Minibinder replacements against ferrous iron transport protein A

This site on ferrous iron transport protein A from Bacillota posed a mixed chemical problem. Its leucines, alanines and prolines offered nonpolar surface, but arginines lay among them, and covering a charged group is costly unless it gets a polar partner or keeps access to water. None of the binders described here was made or assayed, and their structures and binding outcomes were all computed.

Target sequence: MEGNLDREPETATLSDLRLGQTGVMRSVNATGMVRNRLLDLGFLPGTRVTAVRRAPLGDPTAYRVRGAVLALRHEDASRVIAEPIPDLHMEAKQC

Starting binder, 89 residues: EKTLFIKEFKNKGITLTVQAAQEGDKIELFFEIKKEKGPLDITALAVRMKDGKEKIAHFFAVGKPAEAMLEVDSLEDAELAIEQLLNIQ

Predicted complex (target, then binder):
């Protein structure tokens, strides 16, 4: 009896990035002023975003976008849909 | 990498919480700032360092305490950044 396999979420967000990991922004799951502010900060489809540091208490996390560094709490980072990039060229080329 | 301090500062209706960590030869400052009365409408602040150069703190704030991260070279620059944030209008 195997009909109860839970599937991992297929939609990744900025909050799913490990420190040092880069993702490609796909969409913003927000409306109104929150959406507009994120778009103004460069969270546009196709933009690369890197999780660079986490605050000592575990939140917020700092993300680098287009040369700027932004701190987002988990609740806000989880609204930004981003697909993790496989290891960047330097790390992925073991083979 | 190494936590330096976590501290709250208050000045004239502004509350600033700072989480500071040493990362290599830099200090990373995570700010949370809010006003007791009225909205805090800040998107960016040019923060002047000891040597006179400016670093831009970019804030995300929509009806909530504003958050930013700034990387500085010393504890003296961290203190200058904190003072400047505590005195925003």
């Amino acid at each position: 009896m195997e009909g109860n396999l839970d599937r991992e979420p297929e939609t990744a967000t900025l909050s799913d990035l490990r420190l040092g990991q880069t993702g490609v922004m796909r969409s913003v799951n927000a409306t109104g002023m929150v959406r507009n502010r994120l778009l103004d900060l460069g969270f546009l489809p196709g933009t690369r975003v890197t999780a660079v540091r986490r605050a000592p208490l575990g939140d917020p996390t700092a993300y680098r976008v287009r040369g700027a560094v932004l701190a987002l709490r988990h609740e806000d980072a989880s609204r930004v849909i981003a697909e993790p990039i496989p290891d960047l060229h330097m790390e992925a080329k073991q083979c | 990498e190494k936590t330096l301090f976590i501290k709250e500062f208050k000045n004239k209706g502004i509350t600033l919480t700072v989480q500071a960590a040493q990362e290599g030869d830099k200090i990373e400052l995570f700010f949370e700032i809010k006003k007791e009365k009225g909205p805090l409408d800040i998107t960016a602040l040019a923060v002047r360092m000891k040597d006179g150069k400016e670093k831009i703190a970019h804030f995300f704030a929509v009806g909530k305490p504003a958050e930013a991260m700034l990387e500085v070279d010393s504890l003296e620059d961290a203190e200058l950044a904190i003072e400047q944030l505590l005195n925003i209008q």

The binder met the target mainly through its beta strands. A script chose the replacements, and each trial applied a pair to the incumbent, meaning the best design so far. Replacements always refer to binder positions.

1. A20R and F59Y changed a strand 2 alanine that grazed target Pro56 and a strand 5 phenylalanine whose backbone hydrogen-bonded to target Arg37. The variant's predicted affinity came out far behind that of the starting design, which remained the incumbent. No reliable bound arrangement emerged, so contacts could not show which replacement was responsible.

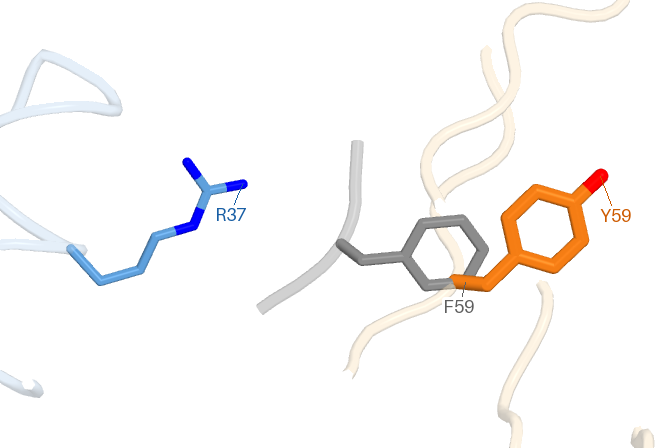
F59Y beside target Arg37, with the variant laid onto the earlier design's pose (old side chain gray, new one orange, target residues blue). Throughout, dashed lines are the polar contacts of just the one model drawn; only those that persist from model to model count as bonds in the text.

2. F30L and A68L replaced Phe30, which lay on strand 3 against target Arg53, Arg54, Ala55, Pro60 and Ala62, and Ala68, which brushed target Ala71 from strand 6. Carrying both, the binder was severely impaired in predicted binding. It could not be placed with confidence. Losing the broad aromatic face was a plausible cause, though A68L may have contributed.

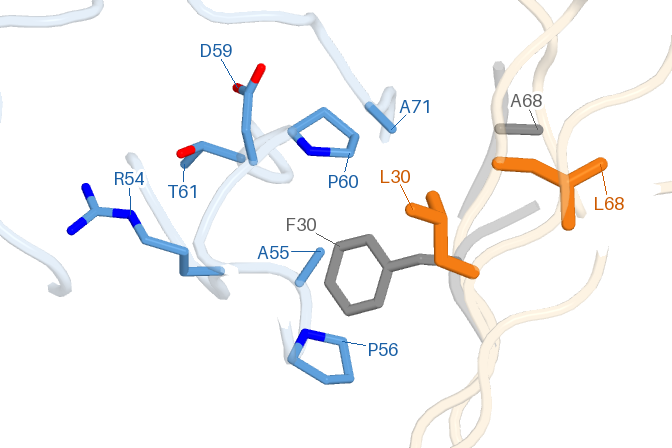
F30L and A68L with target residues including Arg54, Ala55, Pro60 and Ala71.

3. F59L and E67Q altered Phe59, with its backbone bond to target Arg37, and Glu67 on strand 6, which salt-bridged target Arg73 and hydrogen-bonded to its backbone but sat near the like-charged target Asp76. The binder was predicted to bind about as strongly as before, and the incumbent stayed. Leu59 skimmed target Leu41, Gln67 rested against target Pro60, Ala71 and Arg73, and binder Lys64 and Pro65 picked up contacts with that arginine. These gains may have offset the lost salt bridge.

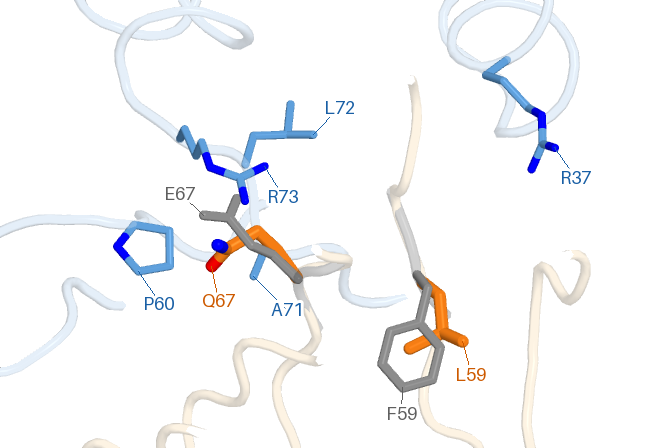
E67Q and F59L with target Arg37, Pro60, Ala71, Leu72 and Arg73.

4. E67D shortened the acid paired with target Arg73, while A68Y enlarged the alanine beside target Ala71. For modelled binding, the pair was detrimental. Asp67 kept the salt bridge and also met target Ala71, which Tyr68 scarcely reached. The contacts did not explain the loss.

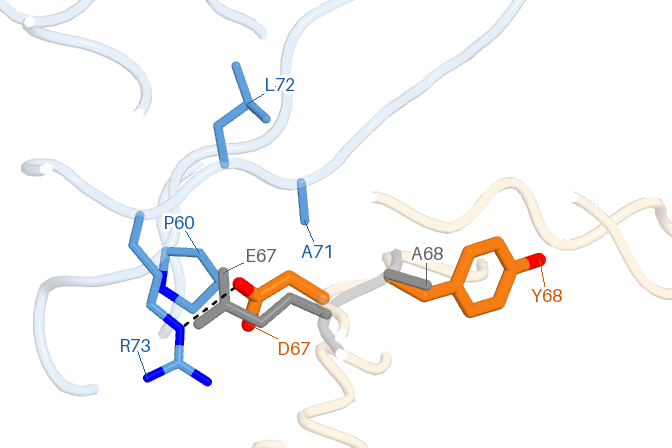
E67D and A68Y with target Pro60, Ala71, Leu72 and Arg73.

5. I6Y changed a strand 1 residue resting on target Leu57, and E67G removed the side chain engaging target Arg73. Together they rendered the binder less potent in the prediction. Tyr6 still met target Leu57, but Gly67 only grazed target Leu70 and Ala71, and binder Phe60 lost its packing against target Arg37. Glycine may have loosened the strand as well as giving up the arginine contact.

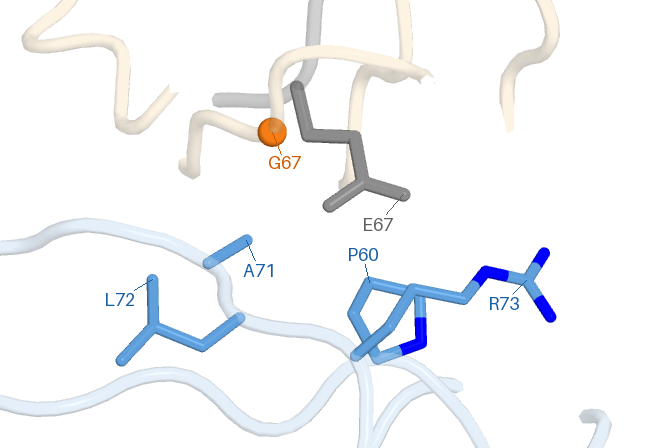
E67G with target Pro60, Ala71, Leu72 and Arg73.

6. Q19N shortened Gln19 on strand 2, which lay along target Ala55, Pro56 and Leu57 and hydrogen-bonded to the backbone of target Leu57 and Asp59. F59N accompanied it, at the backbone partner of target Arg37. The computed verdict on binding was strongly unfavorable. No dependable complex was found. Asparagine, one methylene shorter than glutamine, may have been unable to reach the target loop.

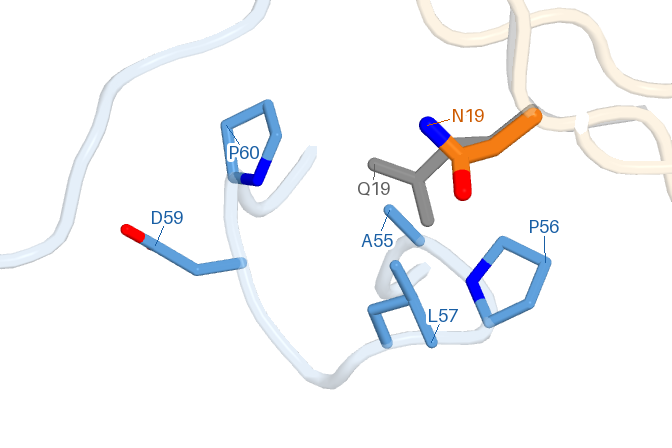
Q19N with target Ala55, Pro56, Leu57, Asp59 and Pro60.

7. A20L and F30L put leucines at the light contact with target Pro56 and the broad one around target Ala55. Set against the incumbent, predicted affinity fell far behind, with no trustworthy binding geometry. Both positions had figured in earlier losses, so added bulk at 20 and the missing ring at 30 were both possible causes.

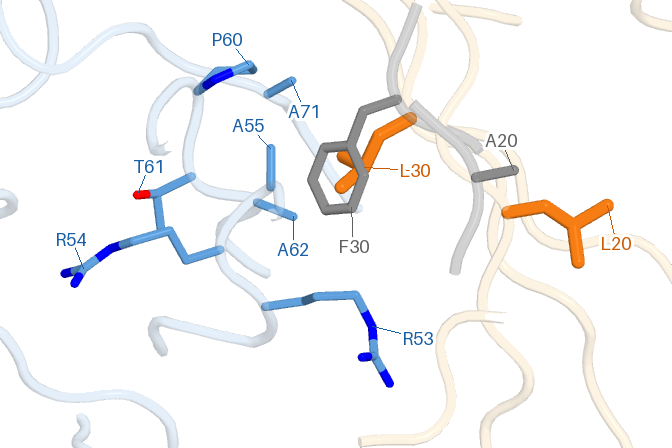
F30L and A20L with target residues including Arg53, Ala55, Pro60 and Ala62.

8. P65V and A68E changed a strand 6 proline with no consistent target contact and the alanine bordering target Ala71. With these, the binder was greatly impaired in modelled binding, and its placement was uncertain. Since neither original residue contributed much contact, an effect on the binder's own shape was conceivable.

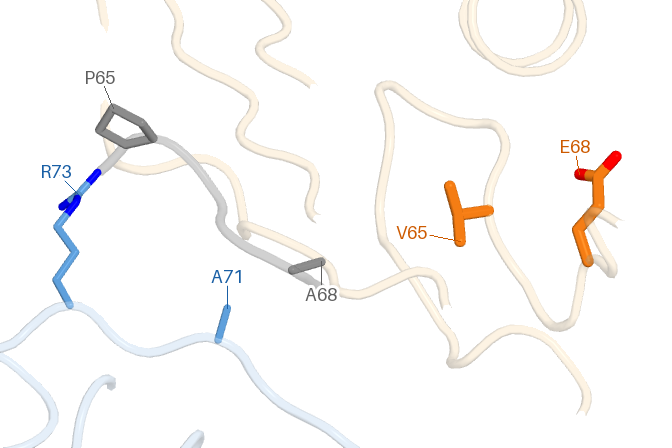
P65V and A68E near target Ala71 and Arg73, with the variant laid onto the earlier design's pose.

9. Q19N and F60V shortened the glutamine bonded to the target loop and replaced Phe60, which sat on strand 5 against target Arg37, Leu38, Leu72 and Asp76. Following these replacements, the binder was expected to bind much more weakly. No convincing complex resulted. Valine probably could not fill the ring's space, but Q19N had already appeared in a large loss without it.

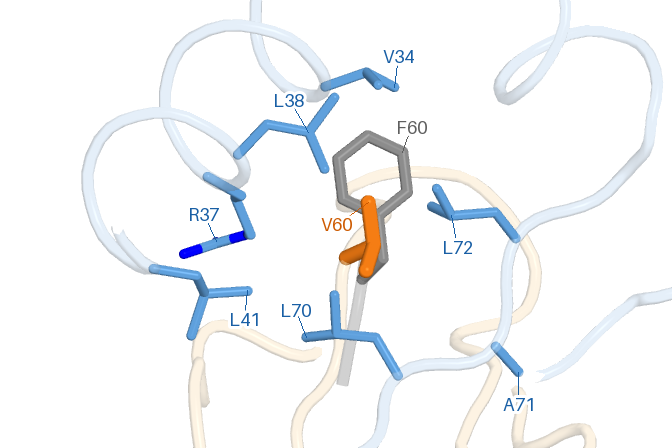
F60V with target residues including Arg37, Leu38, Leu41 and Leu72.

10. F30M replaced the ring spanning target Arg53, Ala55 and Pro60, and V62L enlarged a strand 5 valine touching target Met33, Val34 and Arg37. As far as predicted binding went, this was highly detrimental. Met30 kept most of the ring's partners but lost target Pro60, while Leu62 touched target Val34 and Asp76. A flexible chain may have fitted the patch less well than a flat ring, though the shift at 62 could also have mattered.

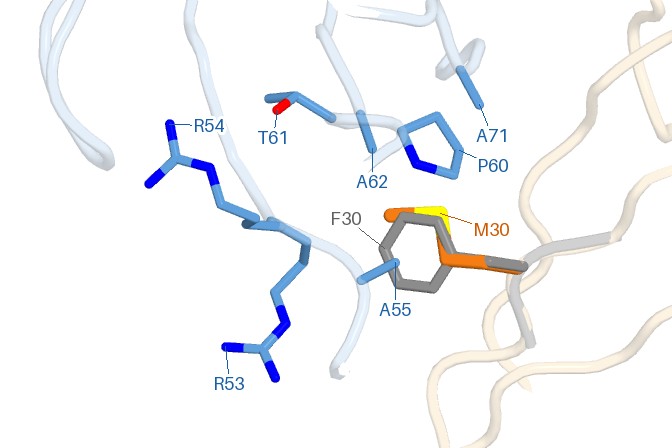
F30M with target residues including Arg53, Ala55, Pro60 and Ala62.

11. Q19F and A68I put larger nonpolar groups in place of the glutamine bonded to target Leu57 and Asp59 and the alanine near target Ala71. They left the binder far less potent in the computation, without a well-defined bound position. A phenylalanine side chain cannot make the amide's hydrogen bonds, which offered one likely reason.

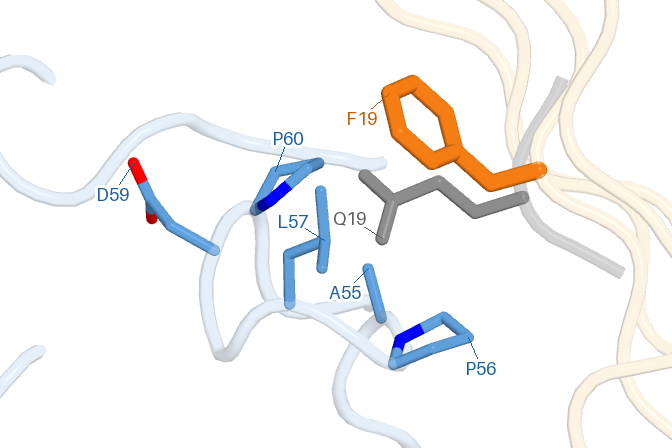
Q19F with target Ala55, Pro56, Leu57, Asp59 and Pro60.

12. T3A trimmed a strand 1 threonine lying against target Pro56, and Q19Y replaced the glutamine on that same target loop. The predicted effect on binding was very unfavorable. The model settled on no credible arrangement. Tyrosine can hydrogen-bond, but perhaps not with the reach and angle of glutamine.

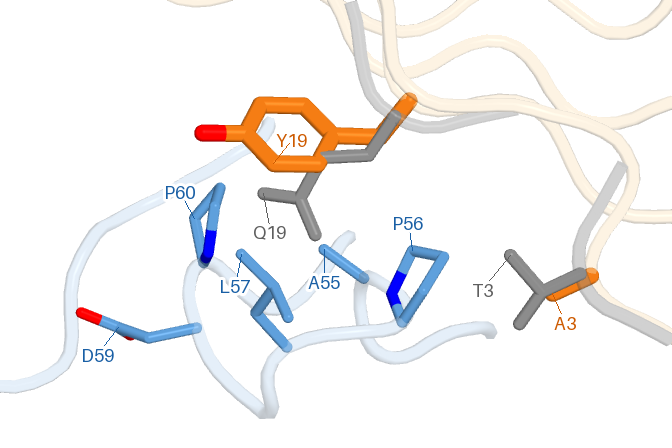
Q19Y and T3A with target Ala55, Pro56, Leu57, Asp59 and Pro60.

13. E23K reversed a strand 2 charge salt-bridged to target Arg53, and F30Y added a hydroxyl to the ring touching that arginine. The variant's computed affinity came out behind the incumbent's. Lys23 put positive charge beside target Arg53, and Tyr30 lay on target Ala55, Pro56 and Pro60, giving up Arg53, Arg54 and Ala62. Repulsion and altered ring packing were both plausible costs.

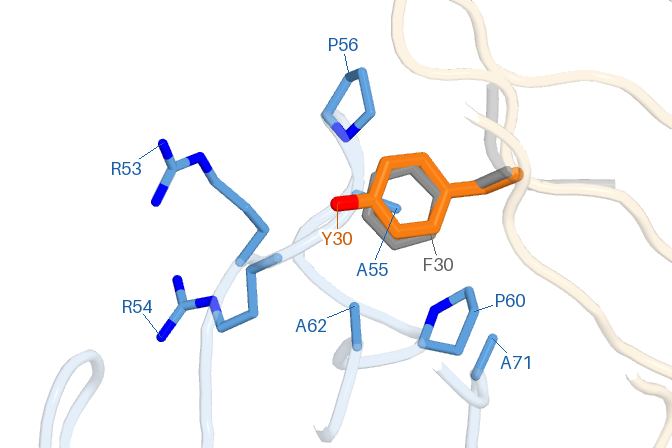
F30Y with target residues including Arg53, Ala55, Pro56 and Pro60.

14. T43D changed a loop threonine that touched target Arg37 and bonded to it through the backbone, while E67N changed the glutamate near target Arg73 and Asp76. Carrying the pair, the binder was improved in predicted binding and became the incumbent. Asp43 added a salt bridge to target Arg37. Asn67 met target Ala71 and hydrogen-bonded to target Arg73, as did the backbone of binder Pro65. The new ion pair and the removal of an acid near target Asp76 may both have helped.

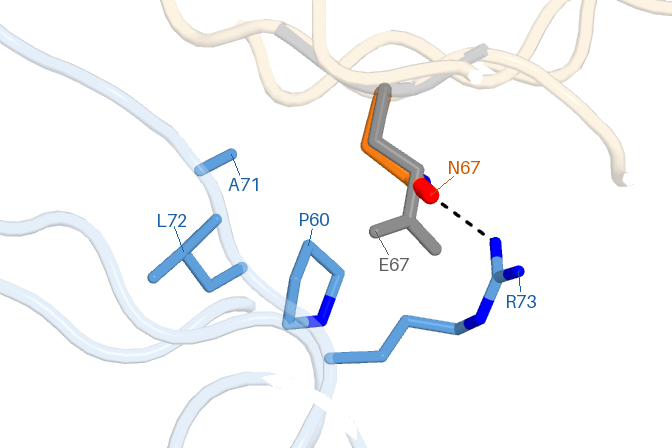
E67N with target Pro60, Ala71, Leu72 and Arg73.

15. E1Y and E28R, made with T43D and E67N in place, replaced a terminal glutamate that grazed target Arg53 and a strand 3 glutamate salt-bridged to it. The binder was then predicted to bind more weakly. Tyr1 skimmed target Arg54, Ala55 and Pro56. Arg28 lay against target Arg53, and binder Glu23 lost its packing there, suggesting that repulsion had disturbed this patch.

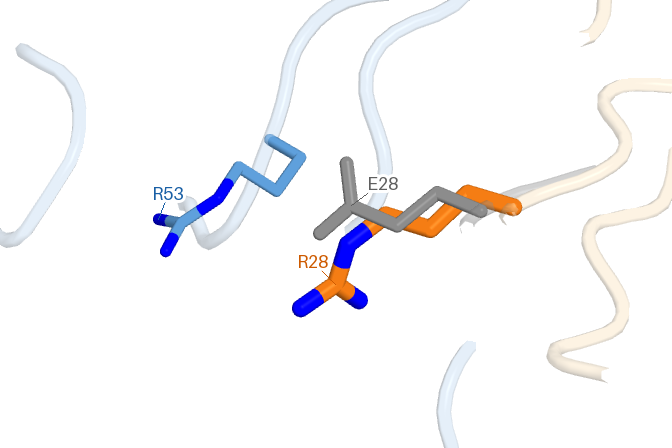
E28R beside target Arg53.

16. A20K and A68M lengthened the alanines in marginal contact with target Pro56 and Ala71. For computed binding, they were severely detrimental. The new side chains remained marginal, yet binder Asp43 lost its backbone bond to target Arg37 and binder Glu23 its packing against target Arg53. The damage may have been indirect, through how the binder's sheet sat.

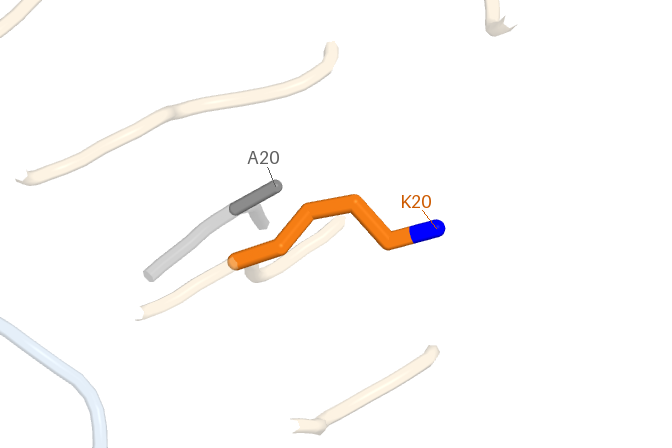
A20K, with no target residue close enough to be drawn.

17. P65K replaced the proline whose backbone now bonded to target Arg73, and M69Y replaced a strand 6 methionine lying on target Ala62 and Val69. They rendered the binder more potent in the prediction, and both were carried forward. Tyr69 kept those partners and also reached target Arg53. At target Arg37, binder Asp41 gained a salt bridge and binder Ala61 a backbone bond, while Asp43 and Phe59 lost their backbone bonds. Lys65 lacked the proline's bond and put like charge near target Arg73, so the ring's wider coverage seemed the likelier benefit, although neither replacement was tried alone.

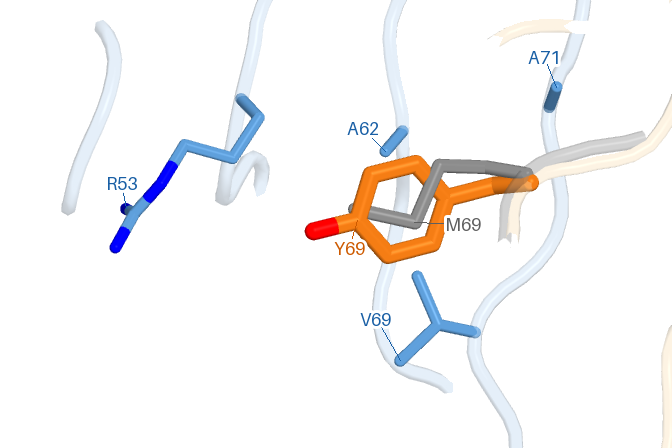
M69Y with target Arg53, Ala62, Val69 and Ala71.

18. F30L and A68D changed the new incumbent's ring over target Ala55 and its alanine beside target Ala71. The computed call on binding was heavily unfavorable. Leu30 retained target Ala55, Pro60 and Ala62 but lost Arg53 and Arg54, and Asp68 only brushed target Val69, Leu70 and Ala71. Binder Asp41 also lost its salt bridge. Reduced coverage and a charge beside nonpolar residues could each have contributed.

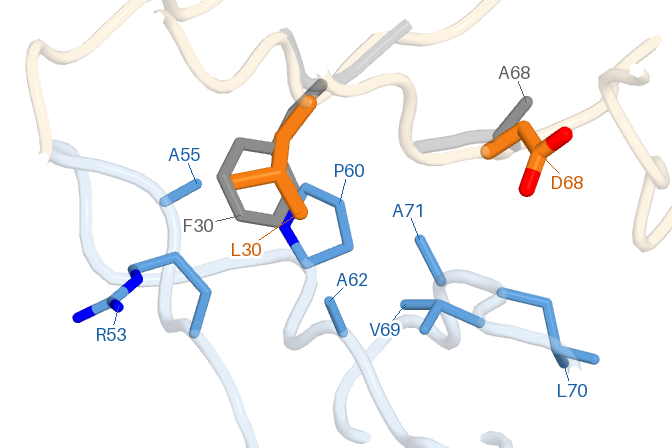
F30L and A68D with target residues including Arg53, Ala55, Pro60 and Ala71.

19. K2R changed a strand 1 lysine with no lasting target contact, and E28I removed an acid paired with target Arg53. Predicted affinity came out about even with the incumbent's, so neither was kept. Arg2 made no stable contact, Ile28 only grazed target Arg53, and binder Phe30 gained target Ala71. Read with trial 15, this suggested that position 28 tolerated losing its salt bridge better than reversing its charge.

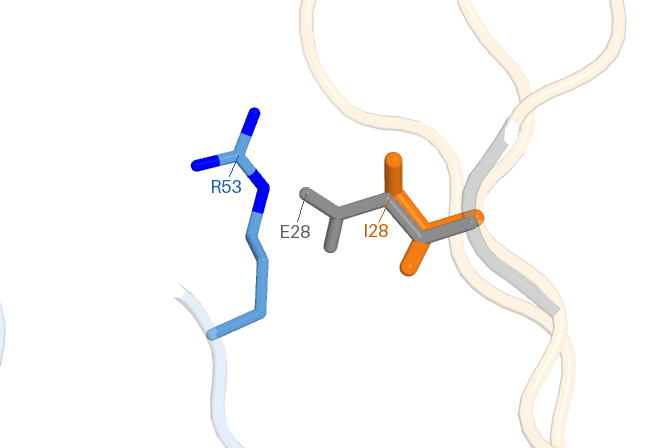
E28I beside target Arg53.

The best design overall came from trial 17 and carried T43D, P65K, E67N and M69Y. It was predicted to bind better than the starting design, with a confidently modelled interface.

Final sequence: EKTLFIKEFKNKGITLTVQAAQEGDKIELFFEIKKEKGPLDIDALAVRMKDGKEKIAHFFAVGKKANAYLEVDSLEDAELAIEQLLNIQ

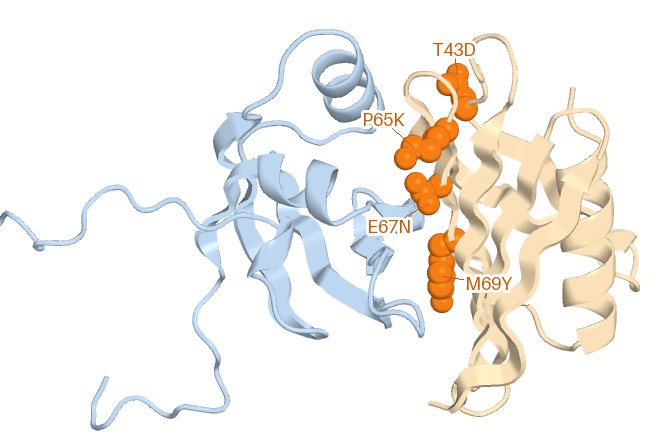
The whole final complex, with the target pale blue, the binder pale orange and side chains that differ from the start as orange spheres.

The predictions favored aromatic packing bordered by polar partners for the target's arginines, although paired replacements left each position's role an inference. Binder Phe30 covered the patch around target Ala55 and Pro60, Phe60 lay against target Leu38, Leu41 and Leu72, and Tyr69 spanned target Arg53, Ala62 and Val69. Binder Gln19 supplied an amide that reached the backbone of target Leu57 and Asp59. The favored design also offered acids at 41 and 43 to target Arg37, and Glu32 plus a neutral Asn67 to target Arg73.

The same predictions argued against positive charge at binder positions 23 and 28, facing target Arg53, and against replacing Gln19 or Phe30 or shrinking Phe60. They also favored keeping binder Ala20 and Ala68 small: both hardly met the target, yet every variant that enlarged either was predicted to bind more weakly.